User: My target is Pol4, a family X DNA polymerase from Schizosaccharomyces pombe, and my binder is an antibody Fv.

Target sequence: MKILASSTNYVLHNRLSNSQYEDARSKIVNFGGEFTNDAAKADYIFVNYSQINRVRRELRTIGTPLETCVSCKLIVKIDWLNEPKESLTPGNPYVIWH

Starting design: VH: QVQLQQWGAGLLKPSETLSLTCAVYGGSFSDYYWSWIRQPPGKGLEWIGEIDHSGDTNYNPSLKSRVTISVETSKNQFSLKLSSVTAADTAVYYCARLDYTWDYFDYWGRGTLVTVSS VL: DIEMTQSPDSLAVSLGERATINCRSSQSVLYSSDNKNYLAWYQQNPGQPPKLLIYWASTRESGVPDRFSGSGSGTDFTLTISSLQAEDVAVYYCQQYYSTPLTFGQGTKVEIK

The predicted pose of the binder on its target:
């Protein structure tokens, strides 16, 4: 079973170059995850931020405040996609919100 | 107490590049986001963008195509470049610190008037 | 973008009298998750940079005199100067920090009558 199997995933584009964004999308697919362009439908939101309040601001900015993301389980630092050694759980060191 | 000191050329011709620098004294540089904000004479304030110590930026979409904010962390300095200036870019330019957690501005530089002549 | 509109554009108030400045946002800046209004007020004295007065709509910054108070919620906000002093002659700005771009009102100039 691939590490992102049965998950729907969103990547917040802020602070990512276009090539970094596309690389993250490719990794999600390679890990068995489904990609969405709608943050409100995601199980996991990948971000290039360490502070949740910055992510909350950006989600409000794009019209999908965090409370509208009823399916969202975790907000995760995007670097987890580079070398995912542990599954995504609330205790994972890359998780900034659950 | 935190002090922001700013400098740069105050008189430009159209099509030149505006370049300003802000130095931070008396506080942590690495814990905060730093912004540039401008004020045309007799008018209100416009947020230009922000940067942190690692070089991560976020720009006002209205200016994004012409703006570069950069950081020199070893000197506790950050800078603004605005390309292809016109008379509409004449303003007082401020550097400012965002609060540790939130997006209001708790310390401001004294401002630098930049005039774009014909 | 969240547009911030202040009223009036200017007002003249006698020393010791109350000054009232209104700010309206084009969208609510009340975040339901934490029930806070993402709104700040700044004072800009002539020839000076802006200075933070109030954040969260009603919380005074350290060192700001008690005569300054903020109120309101959602889209409608008020800055009140209960007894105007000579040093309060300035332009006052509201600012939203709910979403980017961060935006300011056009300013309200306060003068002594």
């Amino acid at each position: 079973m691939k590490i992102l199997a049965s998950s729907t995933n969103y990547v917040l584009h802020n602070r990512l170059s276009n090539s970094q964004y596309e690389d993250a999308r490719s990794k999600i697919v390679n890990f068995g995850g489904e990609f969405t362009n709608d943050a409100a439908k995601a199980d996991y939101i990948f971000v290039n931020y360490s502070q949740i309040n910055r992510v909350r601001r950006e989600l409000r900015t794009i019209g999908t405040p965090l409370e509208t993301c009823v399916s969202c389980k975790l907000i995760v630092k995007i670097d987890w996609l580079n070398e995912p050694k542990e599954s995504l759980t609330p205790g994972n060191p890359y998780v900034i919100w659950h | 107490q935190v002090q922001l000191q700013q400098w740069g050329a105050g008189l430009l011709k159209p099509s030149e590049t505006l370049s300003l620098t802000c130095a931070v004294y008396g506080g942590s540089f690495s814990d905060y986001y730093w912004s540039w904000i401008r004020q045309p004479p007799g008018k209100g304030l416009e947020w230009i963008g922000e940067i942190d110590h690692s070089g991560d930026t976020n720009y006002n979409p209205s200016l994004k195509s012409r703006v570069t904010i950069s950081v020199e962390t070893s000197k506790n300095q950050f800078s603004l470049k605005l390309s292809s200036v016109t008379a509409a870019d004449t303003a007082v330019y401020y550097c400012a610190r965002l609060d540790y957690t939130w997006d209001y501005f708790d310390y401001w530089g004294r401002g630098t008037l930049v005039t774009v002549s014909s | 973008d969240i547009e911030m509109t202040q009223s009036p554009d200017s007002l003249a108030v006698s020393l010791g009298e109350r000054a009232t400045i209104n700010c309206r946002s084009s969208q609510s800046v009340l975040y339901s998750s934490d029930n806070k209004n993402y709104l700040a007020w700044y004072q800009q004295n002539p020839g000076q940079p802006p200075k933070l007065l109030i954040y969260w709509a009603s919380t005074r910054e350290s060192g700001v005199p008690d005569r300054f108070s903020g109120s309101g919620s959602g889209t409608d906000f008020t800055l009140t100067i209960s007894s105007l002093q000579a040093e309060d002659v300035a332009v006052y700005y509201c600012q939203q920090y709910y979403s980017t771009p961060l935006t300011f009102g056009q300013g309200t100039k306060v003068e002594i009558k």

How does the design sit on the target?

Expert: The predictions find no reliable placement for it. Every structure and binding outcome here is computed rather than measured. Numbering runs sequentially along each chain, not by an antibody scheme.

User: Do heavy-chain N58K and light-chain Y31K compromise binding relative to the start?

Expert: Heavy-chain Asn58 in CDR-H2 and light-chain Tyr31 in CDR-L1 have no contacts I can trust. Yes, the pair probably compromises predicted binding. The antibody remains unsettled, so contacts offer no explanation. The start stays the current lead.

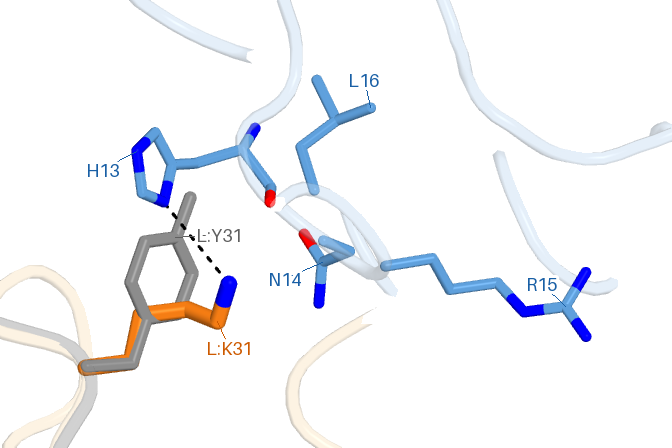
Light-chain Y31K is shown with the old binder overlaid on the new pose, the old side chain gray, the new one orange, and target His13, Asn14, Arg15 and Leu16 blue. Throughout, dashed lines are the polar contacts of just the one model drawn; the text counts only contacts that most of the models share.

User: Should I prioritize heavy-chain D56S with K64E when choosing which binders to make?

Expert: Asp56 in CDR-H2 and Lys64 in the framework also lack dependable contacts. Yes, prioritize the pair; predicted binding rises sharply, making this the current lead. A defined pose emerges, with Ser56 resting against target Arg15 and hydrogen-bonding to target Asn48. Glu64 makes no lasting contact, so position 56 is the likelier cause, though neither mutation is isolated.

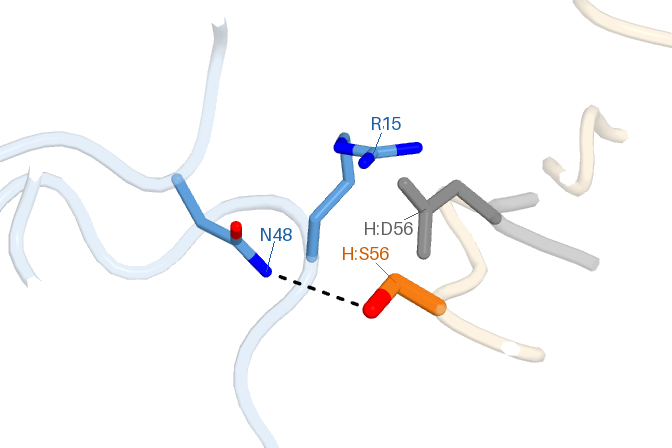
Heavy-chain D56S is shown with target Arg15 and Asn48.

User: Can I order heavy-chain L98Q and W102E with light-chain T100L without worrying about losing binding?

Expert: In CDR-H3, Leu98 grazes target Arg54 and Arg57, while Trp102 lies against target Asn53 and makes a backbone hydrogen bond to Arg54. In CDR-L3, Thr100 contacts target Arg57 and hydrogen-bonds to Glu58 and Thr61. No, predicted binding drops steeply, and the current lead stands. The pose becomes uncertain, perhaps because two loops lose their fit against the target helix together.

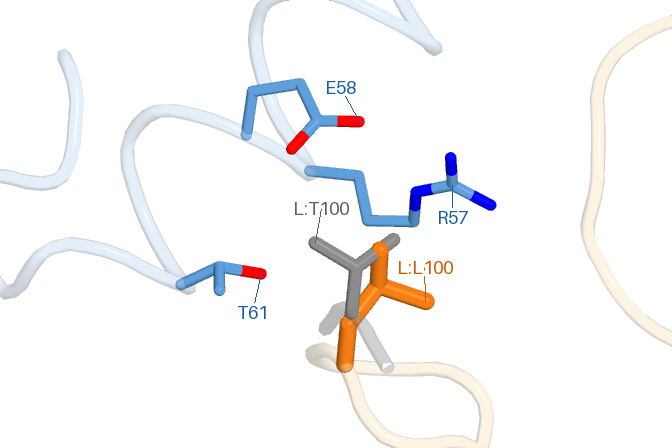
Light-chain T100L is shown with target Arg57, Glu58 and Thr61.

User: Do heavy-chain N58W, W102N and D103W plus light-chain T100H compromise binding?

Expert: Heavy-chain Trp102 and light-chain Thr100 hold the contacts just described. Heavy-chain Asn58 hydrogen-bonds to target Asn14 and Glu58, and heavy-chain Asp103 forms salt bridges with target Arg54 and Arg57. Yes, predicted binding suffers badly, so none is kept. No reliable pose remains. Bulky rings replacing small polar groups plausibly spoil both fit and charge pairing, but no single mutation can be blamed.

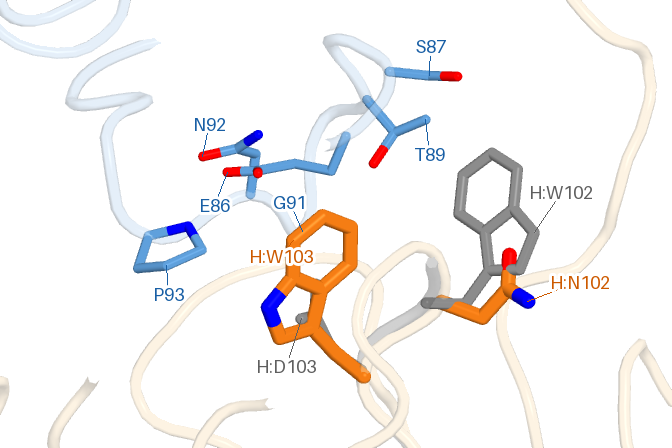
Heavy-chain D103W and W102N are shown with target Glu86, Ser87, Thr89 and Asn92, the old binder overlaid on the new pose.

User: Should I prioritize heavy-chain D31T, S56G and E64K with light-chain S99T?

Expert: Heavy-chain Asp31, in CDR-H1, and Glu64 have no consistent partners. Heavy-chain Ser56 meets target Arg15 and Asn48, and light-chain Ser99, in CDR-L3, touches target Thr61. Yes, predicted binding rises, and all four enter the current lead. Light-chain Thr99 reaches target Arg60 as well as Thr61, while heavy-chain Gly56 only brushes Arg15. Threonine's extra methyl may improve packing, although this trial cannot assign credit.

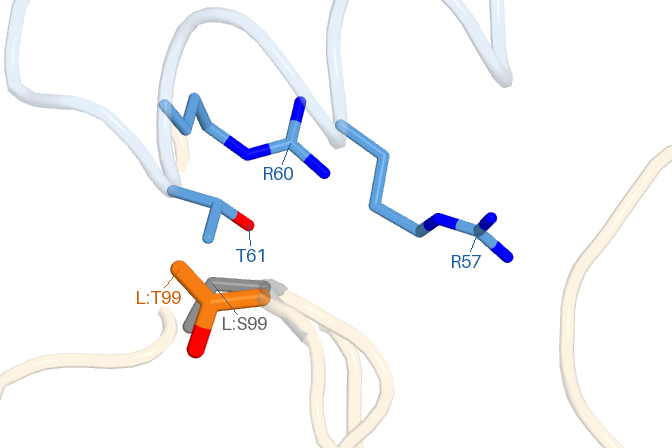
Light-chain S99T is shown with target Arg57, Arg60 and Thr61.

User: Can I order light-chain S33A without losing binding?

Expert: Ser33, in CDR-L1, sits against target Glu67 and hydrogen-bonds to it. Yes, binding is expected to hold steady. Alanine keeps the contact without the bond, suggesting that the hydroxyl adds little. The current lead keeps serine.

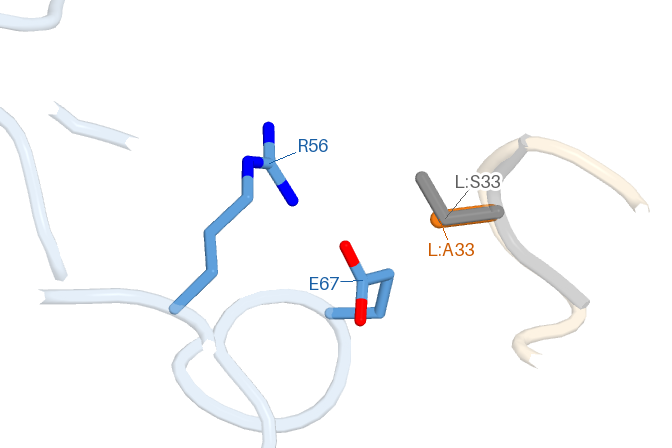
Light-chain S33A is shown with target Arg56 and Glu67.

User: Do heavy-chain T31N, S54A and G56A compromise binding?

Expert: Thr31 has no regular partner, and Ser54 and Gly56 in CDR-H2 just skim target Arg15. No, predicted binding roughly matches the current lead, which stays. Ala56 gains packing and a backbone hydrogen bond with Arg15, and light-chain Tyr31 gains packing against target Arg56. However, heavy-chain Ala54 loses touch with Arg15, and heavy-chain Thr57 loses its backbone bond to it. The gains and losses may cancel.

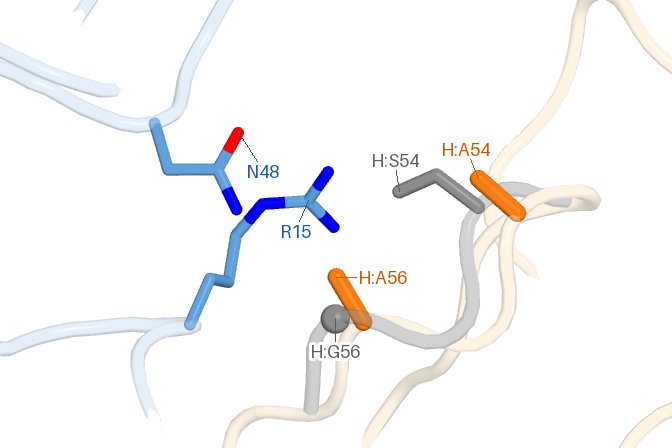
Heavy-chain G56A and S54A are shown with target Arg15 and Asn48.

User: Should I prioritize heavy-chain T31N, G56A and Y100F?

Expert: Thr31 and Gly56 start as before, and Tyr100 in CDR-H3 makes backbone hydrogen bonds to target Gln51 and Arg54. No, deprioritize the set; predicted binding falls. Ala56 engages target Arg15 and Asn31 grazes Gln51, but Phe100 keeps only the Gln51 bond. Elsewhere, heavy-chain Glu50 gains a salt bridge to Arg15, a backbone bond to Arg54 shifts from heavy-chain Trp102 to Thr101, and CDR-L1 loses contacts with target Arg56 and Glu67. Removing the tyrosine hydroxyl may shift how the loops sit, though it is not tested alone.

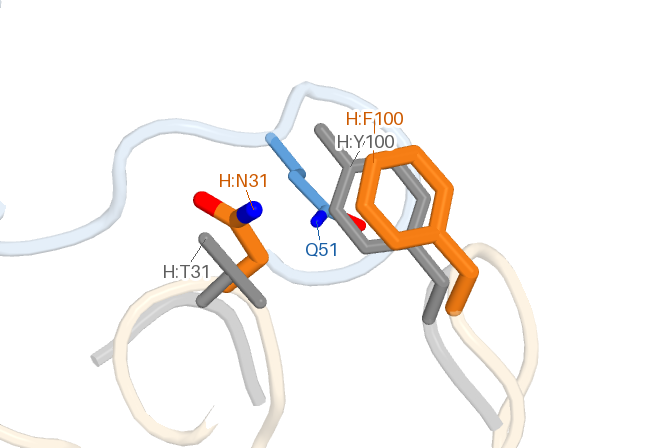
Heavy-chain Y100F and T31N are shown with target Gln51.

User: Can I safely order heavy-chain T31N and G56A with light-chain T100V?

Expert: The heavy-chain sites start as before, while light-chain Thr100 touches target Arg57 and hydrogen-bonds to Glu58 and Thr61. Yes, predicted binding holds steady, leaving the current lead in place. Valine, shaped like threonine, retains the Arg57 contact and a backbone bond to Thr61 but gives up the side-chain bonds. Heavy-chain Thr57 also loses its bond to target Arg15. New packing by heavy-chain Ala56 and light-chain Tyr31 may compensate.

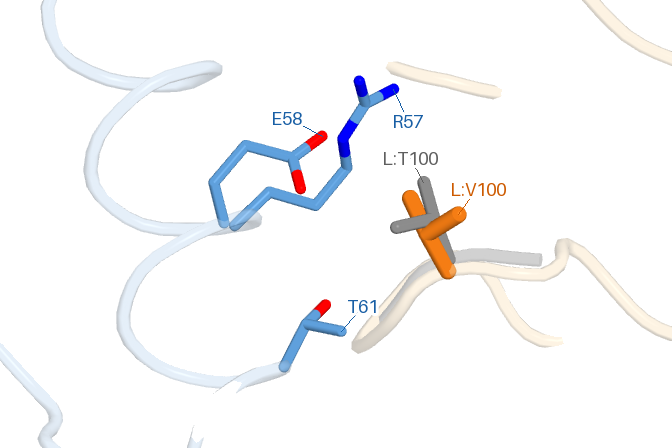
Light-chain T100V is shown with target Arg57, Glu58 and Thr61.

User: Does heavy-chain G56A alone compromise binding?

Expert: Gly56 makes only glancing contact with target Arg15. No, it's a predicted improvement, and it becomes the current lead. Ala56 nestles against Arg15 and adds a backbone hydrogen bond. Its methyl probably fills a small gap and steadies the loop. This suggests that accompanying mutations offset its benefit in the earlier trials.

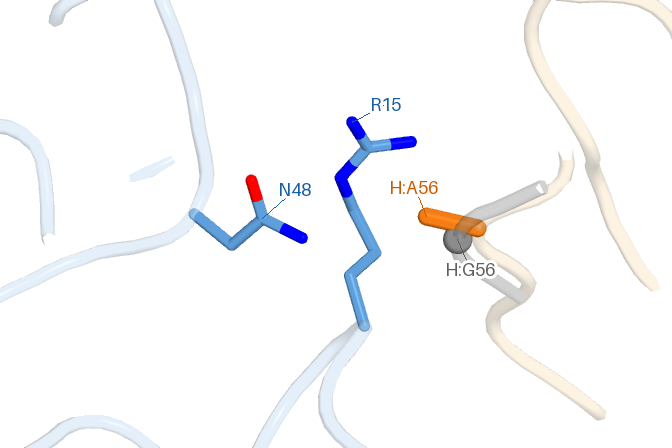
Heavy-chain G56A is shown with target Arg15 and Asn48.

User: Should I prioritize heavy-chain T31N with light-chain S33P and T99V?

Expert: Heavy-chain Thr31 has no stable contact, light-chain Ser33 bonds to target Glu67, and light-chain Thr99 leans on target Arg60 and Thr61. There is no particular reason to; predicted binding is essentially unchanged, and the current lead stays. Pro33 still touches Glu67 and Val99 keeps both partners, so shape seems to matter more than a hydroxyl at these sites.

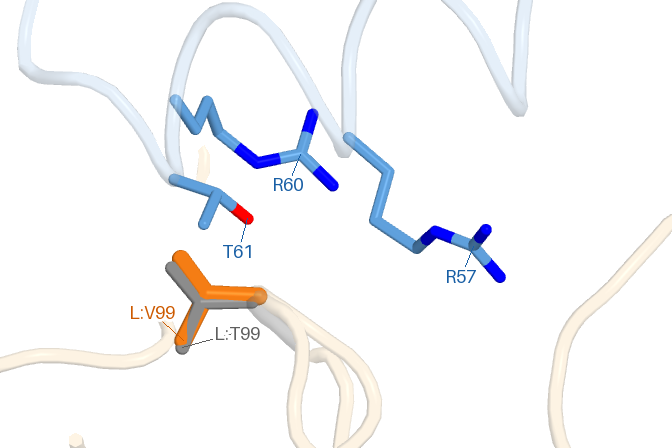
Light-chain T99V is shown with target Arg57, Arg60 and Thr61.

User: Can I order heavy-chain T31N, A56G and D99P without worrying about binding?

Expert: Thr31 is unengaged, Ala56 holds target Arg15, and Asp99 in CDR-H3 makes a backbone hydrogen bond to target Arg54. No, predicted binding drops greatly, so the set is left behind. Gly56 and Pro99 keep the backbone bonds, but the packing between position 56 and Arg15 goes, and heavy-chain Tyr100 trades its bond to target Gln51 for packing. These modest changes hardly explain so large a fall. Proline may strain the loop, and it removes a negative charge near the target's arginines.

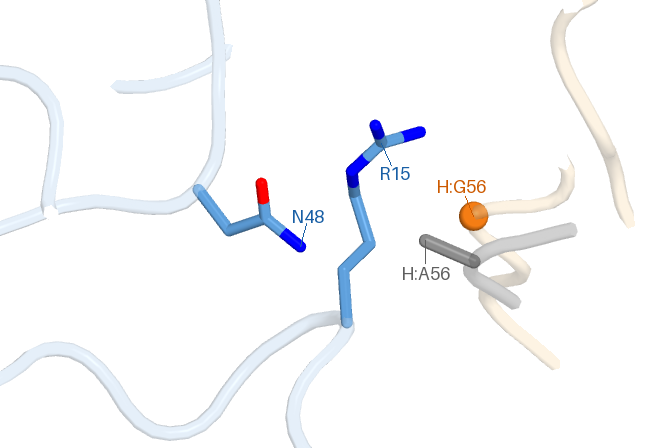
Heavy-chain A56G is shown with target Arg15 and Asn48.

User: Do heavy-chain T31N and A56G with light-chain T59Y compromise binding?

Expert: Heavy-chain Ala56 rests on target Arg15, while heavy-chain Thr31 and light-chain Thr59, in CDR-L2, lack steady partners. Yes, predicted binding weakens, and the current lead stands. Neither Asn31 nor Tyr59 engages the target, though heavy-chain Thr101 gains a backbone bond to target Arg54. Gly56 loses the Arg15 packing, the likeliest cause given the trial of G56A alone.

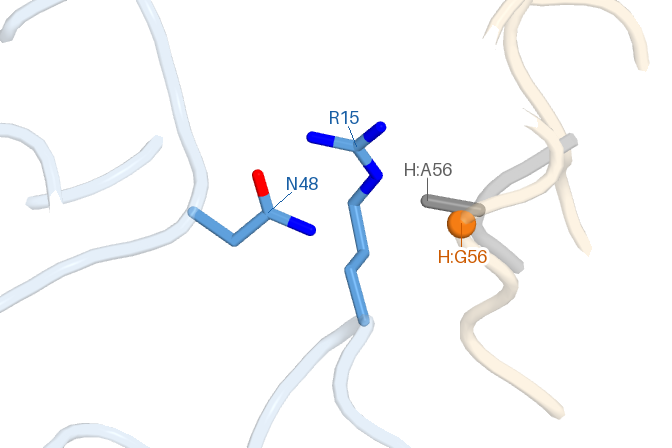
Heavy-chain A56G is shown beside target Arg15 and Asn48.

User: Should I prioritize heavy-chain N58R?

Expert: Asn58 hydrogen-bonds to target Asn14 and Glu58. No, deprioritize it; predicted binding falls. Arginine presses against both and forms a salt bridge with Glu58, but it brings positive charge close to target Arg57, and light-chain Thr100 loses its packing against Glu58. Repulsion and crowding probably outweigh the new bridge.

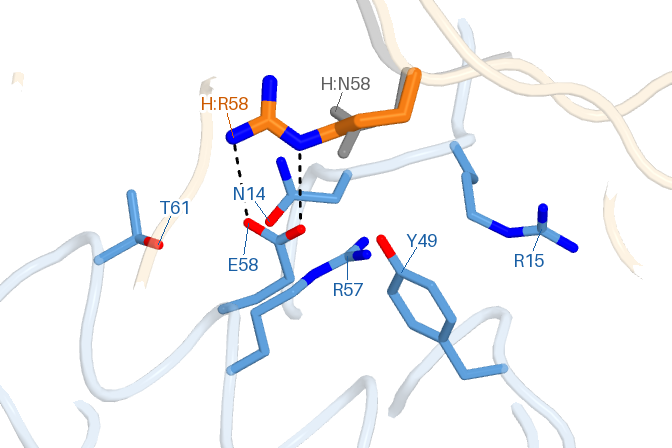
Heavy-chain N58R is shown with target Asn14, Arg57, Glu58 and nearby residues.

User: Which design comes out best overall?

Expert: It is the one from the lone G56A trial, differing from the start by heavy-chain D31T and D56A and light-chain S99T. Its modelled interface is confident, and its predicted binding is far better than the start's.

Final design: VH: QVQLQQWGAGLLKPSETLSLTCAVYGGSFSTYYWSWIRQPPGKGLEWIGEIDHSGATNYNPSLKSRVTISVETSKNQFSLKLSSVTAADTAVYYCARLDYTWDYFDYWGRGTLVTVSS VL: DIEMTQSPDSLAVSLGERATINCRSSQSVLYSSDNKNYLAWYQQNPGQPPKLLIYWASTRESGVPDRFSGSGSGTDFTLTISSLQAEDVAVYYCQQYYTTPLTFGQGTKVEIK

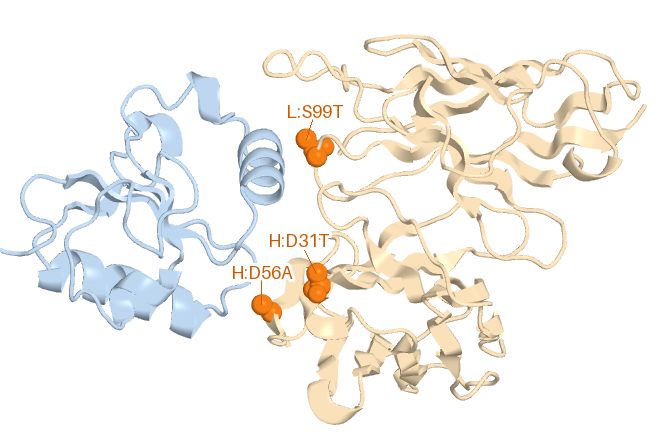
The whole final complex is shown with the target pale blue, the binder pale orange, and side chains that differ from the start as orange spheres.

User: What does this target want from a binder?

Expert: The predictions favor acidic and aromatic residues around its arginines. Heavy-chain Glu50 pairs with target Arg57, heavy-chain Asp52 with Arg15, and heavy-chain Asp103 with Arg54 and Arg57. Heavy-chain Tyr33 covers target Arg15, Tyr49 and Arg54, while light-chain Tyr31 and Tyr98 lie against target Arg60.

On the heavy chain, they favor a small alanine at 56, a neutral hydrogen-bonding asparagine at 58, and keeping Asp99, Tyr100 and Trp102 in CDR-H3. On the light chain, compact branched residues suit 99 and 100, with valine tolerated in place of threonine in the combinations tried, and 33 accepts alanine or proline.

They argue against glycine at heavy-chain 56 and arginine at heavy-chain 58. Reworking CDR-H3 or enlarging light-chain 100 also looks risky, though that evidence comes only from combined mutations.